# Nanobody mutations against a tail assembly chaperone

Target, tail assembly chaperone: MARLTLEQTHQELGIGSYVEKPIRYRDKNGNEAGGEVLILIASHDEIVKAPDVWKLKNKAELTIDQLKKALIFLTVYHEEGEKFFPTVEDTGRLSSEVIEALYKAADEVLDFSGKNSISNQTMSSGASSSSMELAEEQ

Starting nanobody (numbered sequentially, not by an antibody scheme): QVQLQESGGGLVQPGGSLRLSCAASGFDVSSYFLSWVRQAPGEGREWVSSIYISFNLTYYADSVKGRFTIARDNVKNTLYLLMDSLKSDDTAVYYCARAVSLDSPDSWGQGTQVTVSS

All structures and effects on binding described here were computed, and none was measured in an experiment.

## Candidate 1: p.Tyr52Leu

The starting nanobody served as the first reference. Its CDR2 residue Tyr52, which lay against target Ile64 and Leu67, was changed to leucine. The candidate underperformed in silico and could not be placed reliably on the target. Leucine kept the hydrophobic character, so the position probably needed something more, such as the reach of the ring or its hydroxyl.

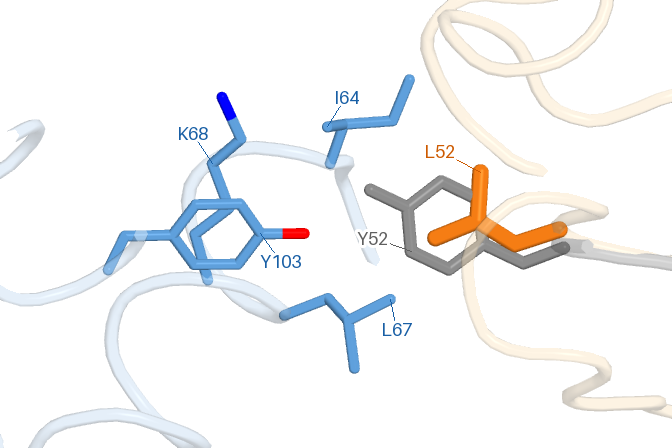
The p.Tyr52Leu site, with the old side chain in gray, the new one in orange, and target Ile64, Leu67, Lys68 and Tyr103 in blue. Here and below, any dashes link polar atoms that lie close in one sampled model; a bond that most other predictions lack is treated as absent in the text.

## Candidate 2: p.Ile53Phe and p.Ser54Gly

Two CDR2 neighbours were mutated: Ile53, which grazed target Phe112 and Ser113, and Ser54, which shared a backbone hydrogen bond with Ser113. Together, the mutations underperformed the reference in silico. No dependable binding mode emerged. A bulky ring beside a flexible glycine may have changed the loop's shape, but the two effects could not be separated.

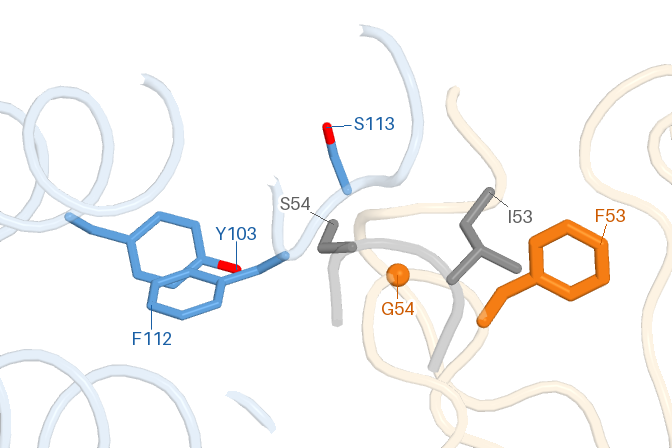
Mutations p.Ile53Phe and p.Ser54Gly beside target Tyr103, Phe112 and Ser113.

## Candidate 3: p.Ser31Asp, p.Phe55Gly, p.Asn56Gly and p.Ser101Ala

In CDR1, Ser31 brushed target Ile64. In CDR2, Phe55 nestled among target Leu67, Leu71, Tyr103 and Phe112 and hydrogen-bonded to the Phe112 backbone, while Asn56 only just reached Phe112. In CDR3, Ser101 rested on target Thr63.

This candidate outperformed the starting nanobody in silico and became the reference. In a shifted pose, Asp31 formed a salt bridge with target Lys68, though it also approached the like charge of Glu137. Gly55 had no stable contact, Gly56 skimmed target His44 and Val48, and Ala101 stayed on Thr63. Binder Ser30 and Tyr52 gained hydrogen bonds to target Lys68 and Tyr103, respectively, and binder Phe33 reached Leu67, while Ser54 lost its bond to Ser113. The new charge pair and a more pliable CDR2 plausibly outweighed the lost ring, although no mutation was tested alone.

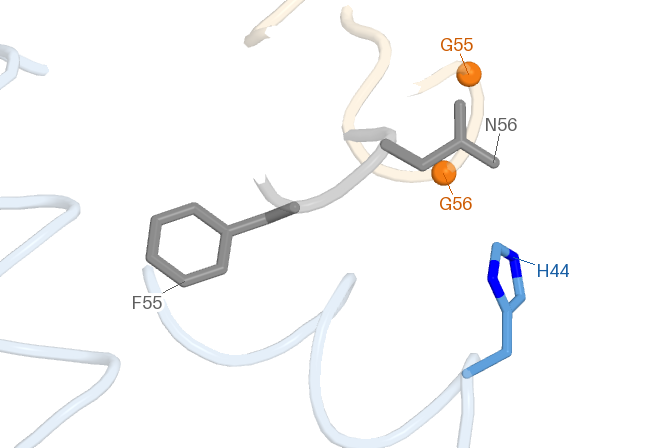
Mutations p.Phe55Gly and p.Asn56Gly near target His44, with the old binder laid onto the new pose.

## Candidate 4: p.Gly56Phe, p.Leu57Val, p.Leu102Met and p.Asp103Ile

In CDR2, Gly56 lightly touched target His44 and Val48, and Leu57 packed against Ile47 and Val48. In CDR3, Leu102 held target Ala60 and Leu62 through packing and backbone hydrogen bonds, and Asp103 held Ala60 likewise. In silico, the four mutations underperformed by a wide margin, leaving no trustworthy pose. Disturbing the fit of two loops at once was a possible cause.

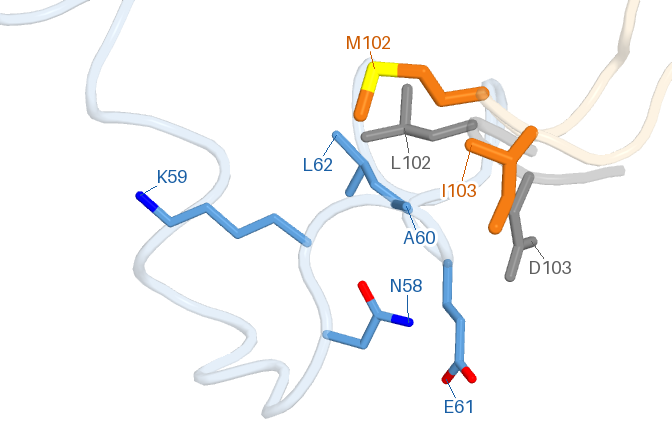
Mutations p.Leu102Met and p.Asp103Ile along the target stretch from Asn58 to Leu62.

## Candidate 5: p.Tyr59Val and p.Asp103Arg

Tyr59 in CDR2, which covered target Pro51 and Leu62, became valine, and Asp103 in CDR3, backbone-bonded to target Ala60, became arginine. The pair greatly underperformed in silico, and its placement was uncertain. Valine was perhaps too short to replace the ring, or arginine too large for its site.

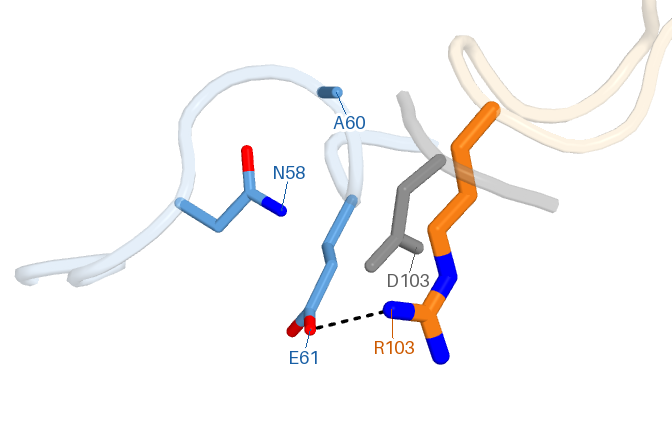
Mutation p.Asp103Arg with target Asn58, Ala60 and Glu61.

## Candidate 6: p.Ile53Phe

Ile53 in CDR2, now packed against target Ser113, was mutated on its own. Phenylalanine underperformed isoleucine in silico. The ring found no steady partner and the pose moved. Binder Ser54 and Gly55 gained contacts with target Ser113 and Phe112, but Ser30 and Asp31 lost their bonds to target Lys68, and framework Lys65 neared the like charge of target Lys59. The larger side chain appeared to cost CDR1 its hold.

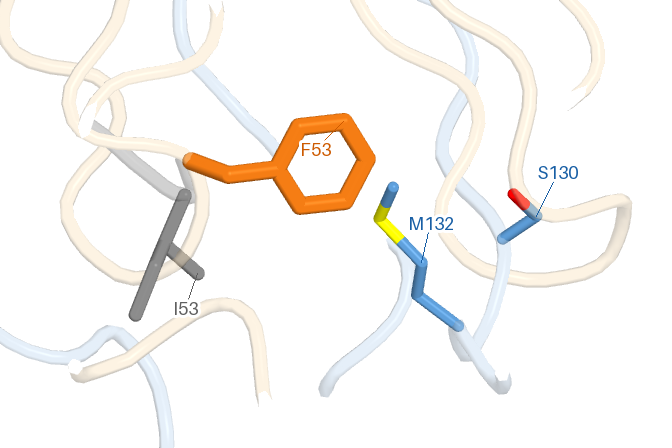
Mutation p.Ile53Phe near target Ser130 and Met132, with the old binder laid onto the new pose.

## Candidate 7: p.Ala99Met

Methionine replaced Ala99, a CDR3 residue in marginal contact with target Ile64. The result underperformed severely in silico, with no credible model of the complex. A long side chain at the base of CDR3 may have crowded the nanobody's own loops out of position.

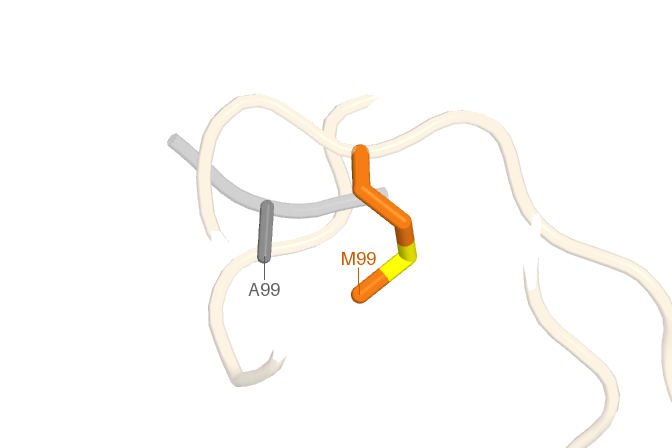
The p.Ala99Met site, with no target residue close enough to be drawn.

## Candidate 8: p.Val29Ser

Val29 in CDR1, which had no persistent contact with the target, became a smaller, polar serine. This mutation strongly outperformed the reference in silico and was carried forward.

Ser29 made no steady contact either, but the pose shifted. Binder Asp31 now packed against target Ile64 and Lys68, and Tyr52 against target Phe112. Binder Ser30 lost its bond to Lys68, and Phe33 and Tyr59 left target Leu62. The benefit was presumably indirect, perhaps through the way CDR1 settled, and the contacts alone did not explain its size.

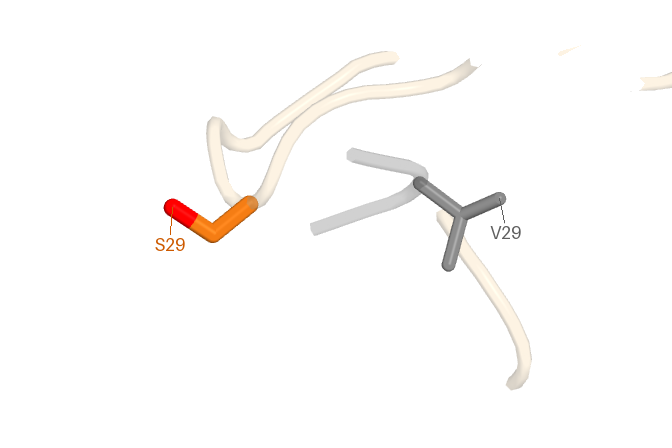
The p.Val29Ser site, with the old binder laid onto the new pose and no target residue near enough to draw.

## Candidate 9: p.Asp31Trp and p.Thr58Asn

Asp31 in CDR1 leaned on target Ile64 and paired with Lys68, close to the like charge of Glu100. Thr58 in CDR2 grazed target Val48. With both replaced, the nanobody underperformed in silico. Trp31 lay against target Tyr103, and Asn58 kept the faint Val48 contact. The missing salt bridge was the likelier cause, although the mutations were not separated.

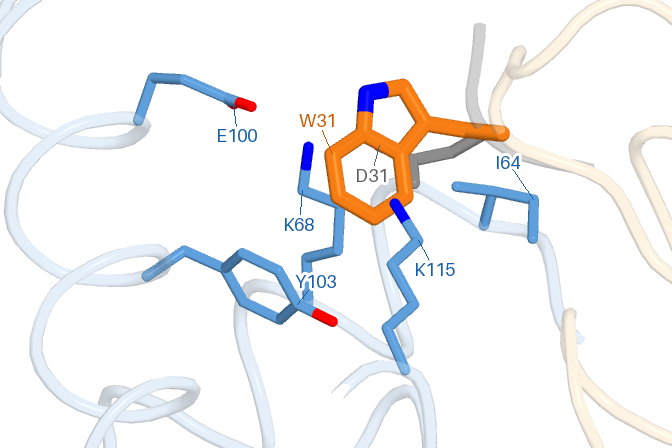
Mutation p.Asp31Trp among target Ile64, Lys68, Glu100, Tyr103 and Lys115.

## Candidate 10: p.Ile53Lys

Lysine took the place of Ile53, which in this reference only brushed target Ser113 from CDR2. In silico, the candidate underperformed. Lys53 hydrogen-bonded to target Tyr103 and lay along Phe112 and Ser113, and a shift returned binder Phe33 and Tyr59 to target Leu62. However, Asp31 lost its packing and Tyr52 left Phe112. As with phenylalanine, a longer residue here seemed to displace more useful contacts.

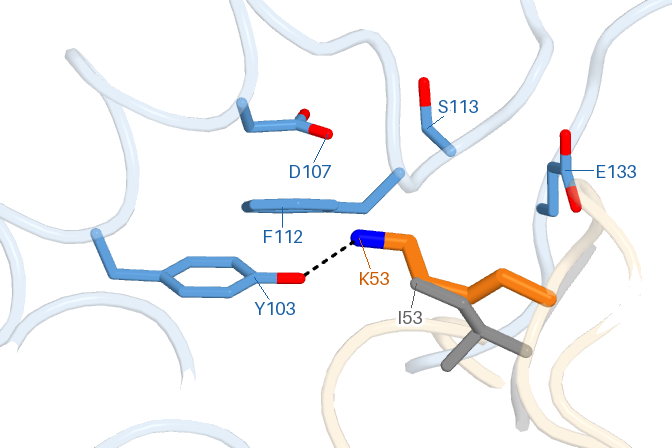
Mutation p.Ile53Lys with target Tyr103, Asp107, Phe112, Ser113 and Glu133, the old binder laid onto the new pose.

## Candidate 11: p.Asp31Lys

This mutation reversed the charge of CDR1 Asp31, the partner of target Lys68 and a neighbour of Ile64 and Glu100. It underperformed heavily in silico. Lys31 kept only a trace of contact with Ile64. In the altered pose, binder Phe33 regained target Leu62, but Tyr52 lost Tyr103 and Phe112. Taken with the tryptophan result, this suggested that pairing with Lys68 mattered more than avoiding repulsion from Glu100.

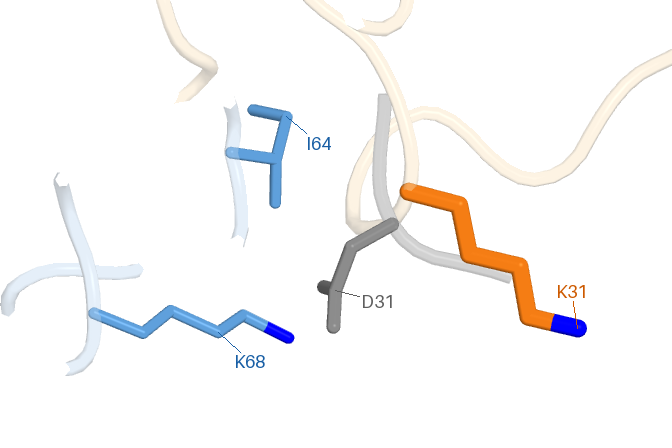
Mutation p.Asp31Lys beside target Ile64 and Lys68.

## Candidate 12: p.Leu102Trp

Leu102 in CDR3, packed and backbone-bonded against target Ala60 and Leu62, was enlarged to tryptophan. The candidate underperformed the reference by a long way in silico. Trp102 kept those contacts and added target Lys59, so its local contacts did not explain the drop. Farther off, binder Asp31 lost packing on Lys68 and moved away from Glu100, and Tyr52 lost packing on Tyr103, hinting that the bulky ring disturbed the wider fit.

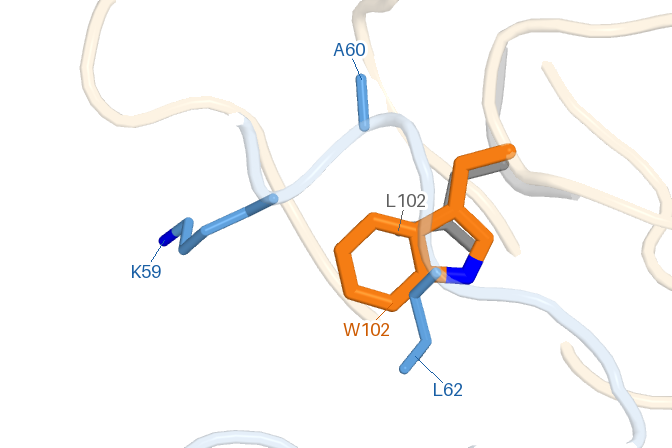
Mutation p.Leu102Trp against target Lys59, Ala60 and Leu62.

## Candidate 13: p.Gly56Asp and p.Asp103Gly

Gly56 in CDR2 skimmed target Phe112 and Ser131. Asp103 in CDR3 rested on target Ala60 and bonded to its backbone, near the negative charge of Glu61. The double mutant outperformed the reference in silico and replaced it.

Asp56 made only glancing contact with target His44, Val48 and Phe112. Gly103 preserved the backbone bond without placing a carboxylate beside Glu61. Relief of that repulsion was a reasonable explanation, though Asp56 may also have contributed.

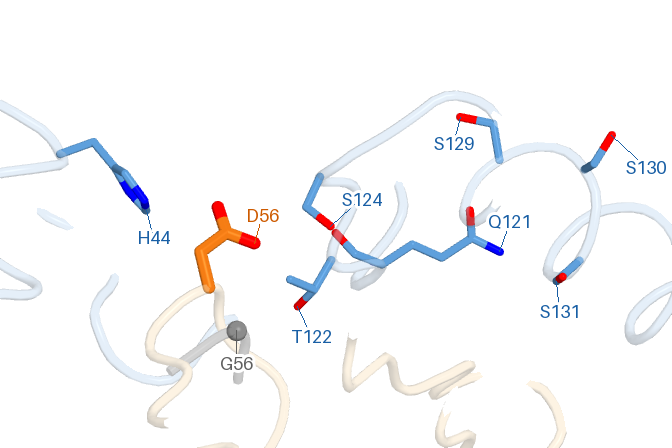
Mutation p.Gly56Asp with nearby target residues, including His44, Gln121, Thr122 and Ser131.

## Candidate 14: p.Phe33Trp

Phe33 in CDR1, seated on target Thr63, Ile64 and Leu67, was exchanged for a larger aromatic residue. Tryptophan underperformed drastically in silico, and no reliable pose was found. This central site probably lacked room for a second ring.

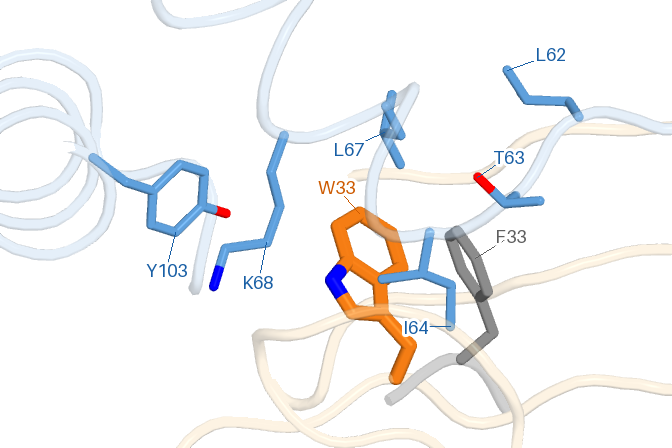
Mutation p.Phe33Trp among target Leu62, Thr63, Ile64, Leu67, Lys68 and Tyr103.

## Candidate 15: p.Phe33Tyr, p.Tyr52His, p.Ile53Phe and p.Leu57Ile

Phe33 in CDR1 contacted target Thr63, Ile64 and Leu67. In CDR2, Tyr52 packed among target Ile64, Leu67, Tyr103 and Phe112 and hydrogen-bonded to Tyr103, Ile53 grazed target Ser113, and Leu57 met target Ile47, Val48 and Leu67. The combination underperformed sharply in silico and gave no convincing complex. Added polarity at positions 33 and 52 may have suited this hydrophobic patch poorly, although p.Ile53Phe had already been unfavorable alone.

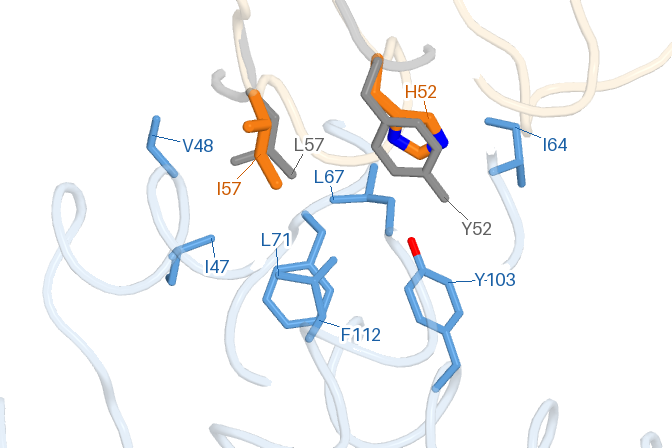
Mutations p.Tyr52His and p.Leu57Ile laid onto the earlier pose, near target Ile47, Val48, Ile64, Leu67, Tyr103 and Phe112.

## Candidate 16: p.Leu102Tyr

Tyrosine replaced CDR3 Leu102, which lay against target Lys59, Ala60 and Leu62 and bonded to the backbone of the latter two. By a large margin, this candidate underperformed in silico. The pose shifted, with Tyr102 now touching and hydrogen-bonding to target Asp65. Binder Val100, Ala101 and Gly103 lost their contacts with target Ile64, Thr63 and Ala60, respectively. Like tryptophan, tyrosine seemed too bulky to preserve the fit that leucine allowed.

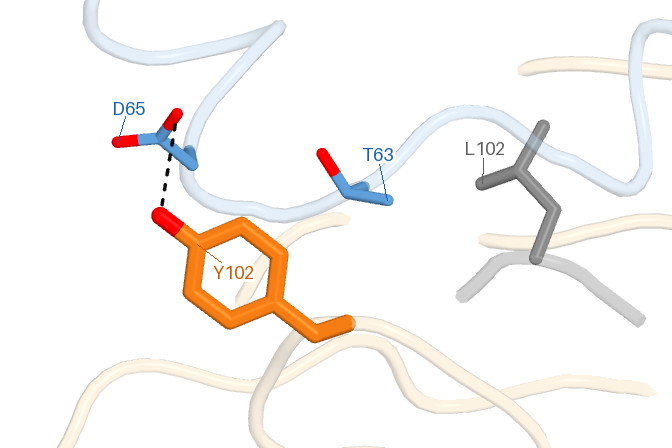
Mutation p.Leu102Tyr near target Thr63 and Asp65, with the old binder laid onto the new pose.

## The resulting design

Candidate 13 was the best overall and far outperformed the starting nanobody in silico, with a confidently predicted interface. Relative to the start, it carried p.Val29Ser, p.Ser31Asp, p.Phe55Gly, p.Asn56Asp, p.Ser101Ala and p.Asp103Gly.

Final sequence: QVQLQESGGGLVQPGGSLRLSCAASGFDSSDYFLSWVRQAPGEGREWVSSIYISGDLTYYADSVKGRFTIARDNVKNTLYLLMDSLKSDDTAVYYCARAVALGSPDSWGQGTQVTVSS

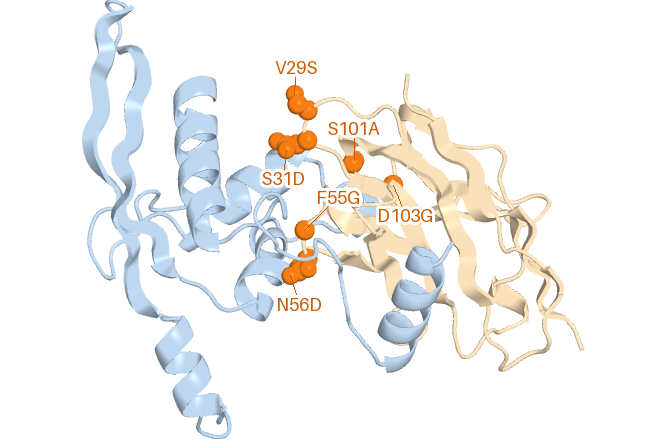
The whole final complex, with the target in pale blue, the binder in pale orange and side chains that differ from the start as orange spheres.

## What the predictions favored

The predictions favored a closely fitted hydrophobic centre, with binder Phe33 and Tyr52 over target Ile64 and Leu67, Tyr52 also hydrogen-bonded to target Tyr103, and binder Leu57 and Tyr59 on the patch formed by Ile47, Val48 and Pro51. The evidence for Leu57 and Tyr59 was weaker, since they were only mutated in combinations. Beside this centre, an acidic residue at binder position 31 was preferred for pairing with target Lys68.

In CDR3, the favored arrangement had backbone hydrogen bonds to target Ala60, Leu62 and Ile64, with leucine at binder position 102 between small neighbours. Serine was preferred to valine at position 29 despite making no steady contact, and the ring at position 55 was dispensable alongside other mutations. The final model also included backbone bonds from binder Ser54 and Gly55 to target Ser113, and untested framework contacts such as Asp62 with target Lys59 and Tyr80 with target Met132.

The changes to avoid, as far as predicted binding went, were extra bulk at binder positions 33, 53, 99 and 102, loss of the tyrosine at 52, and removal or reversal of the negative charge at 31. New contacts at a mutated residue were often outweighed by apparent losses elsewhere in the modelled interface.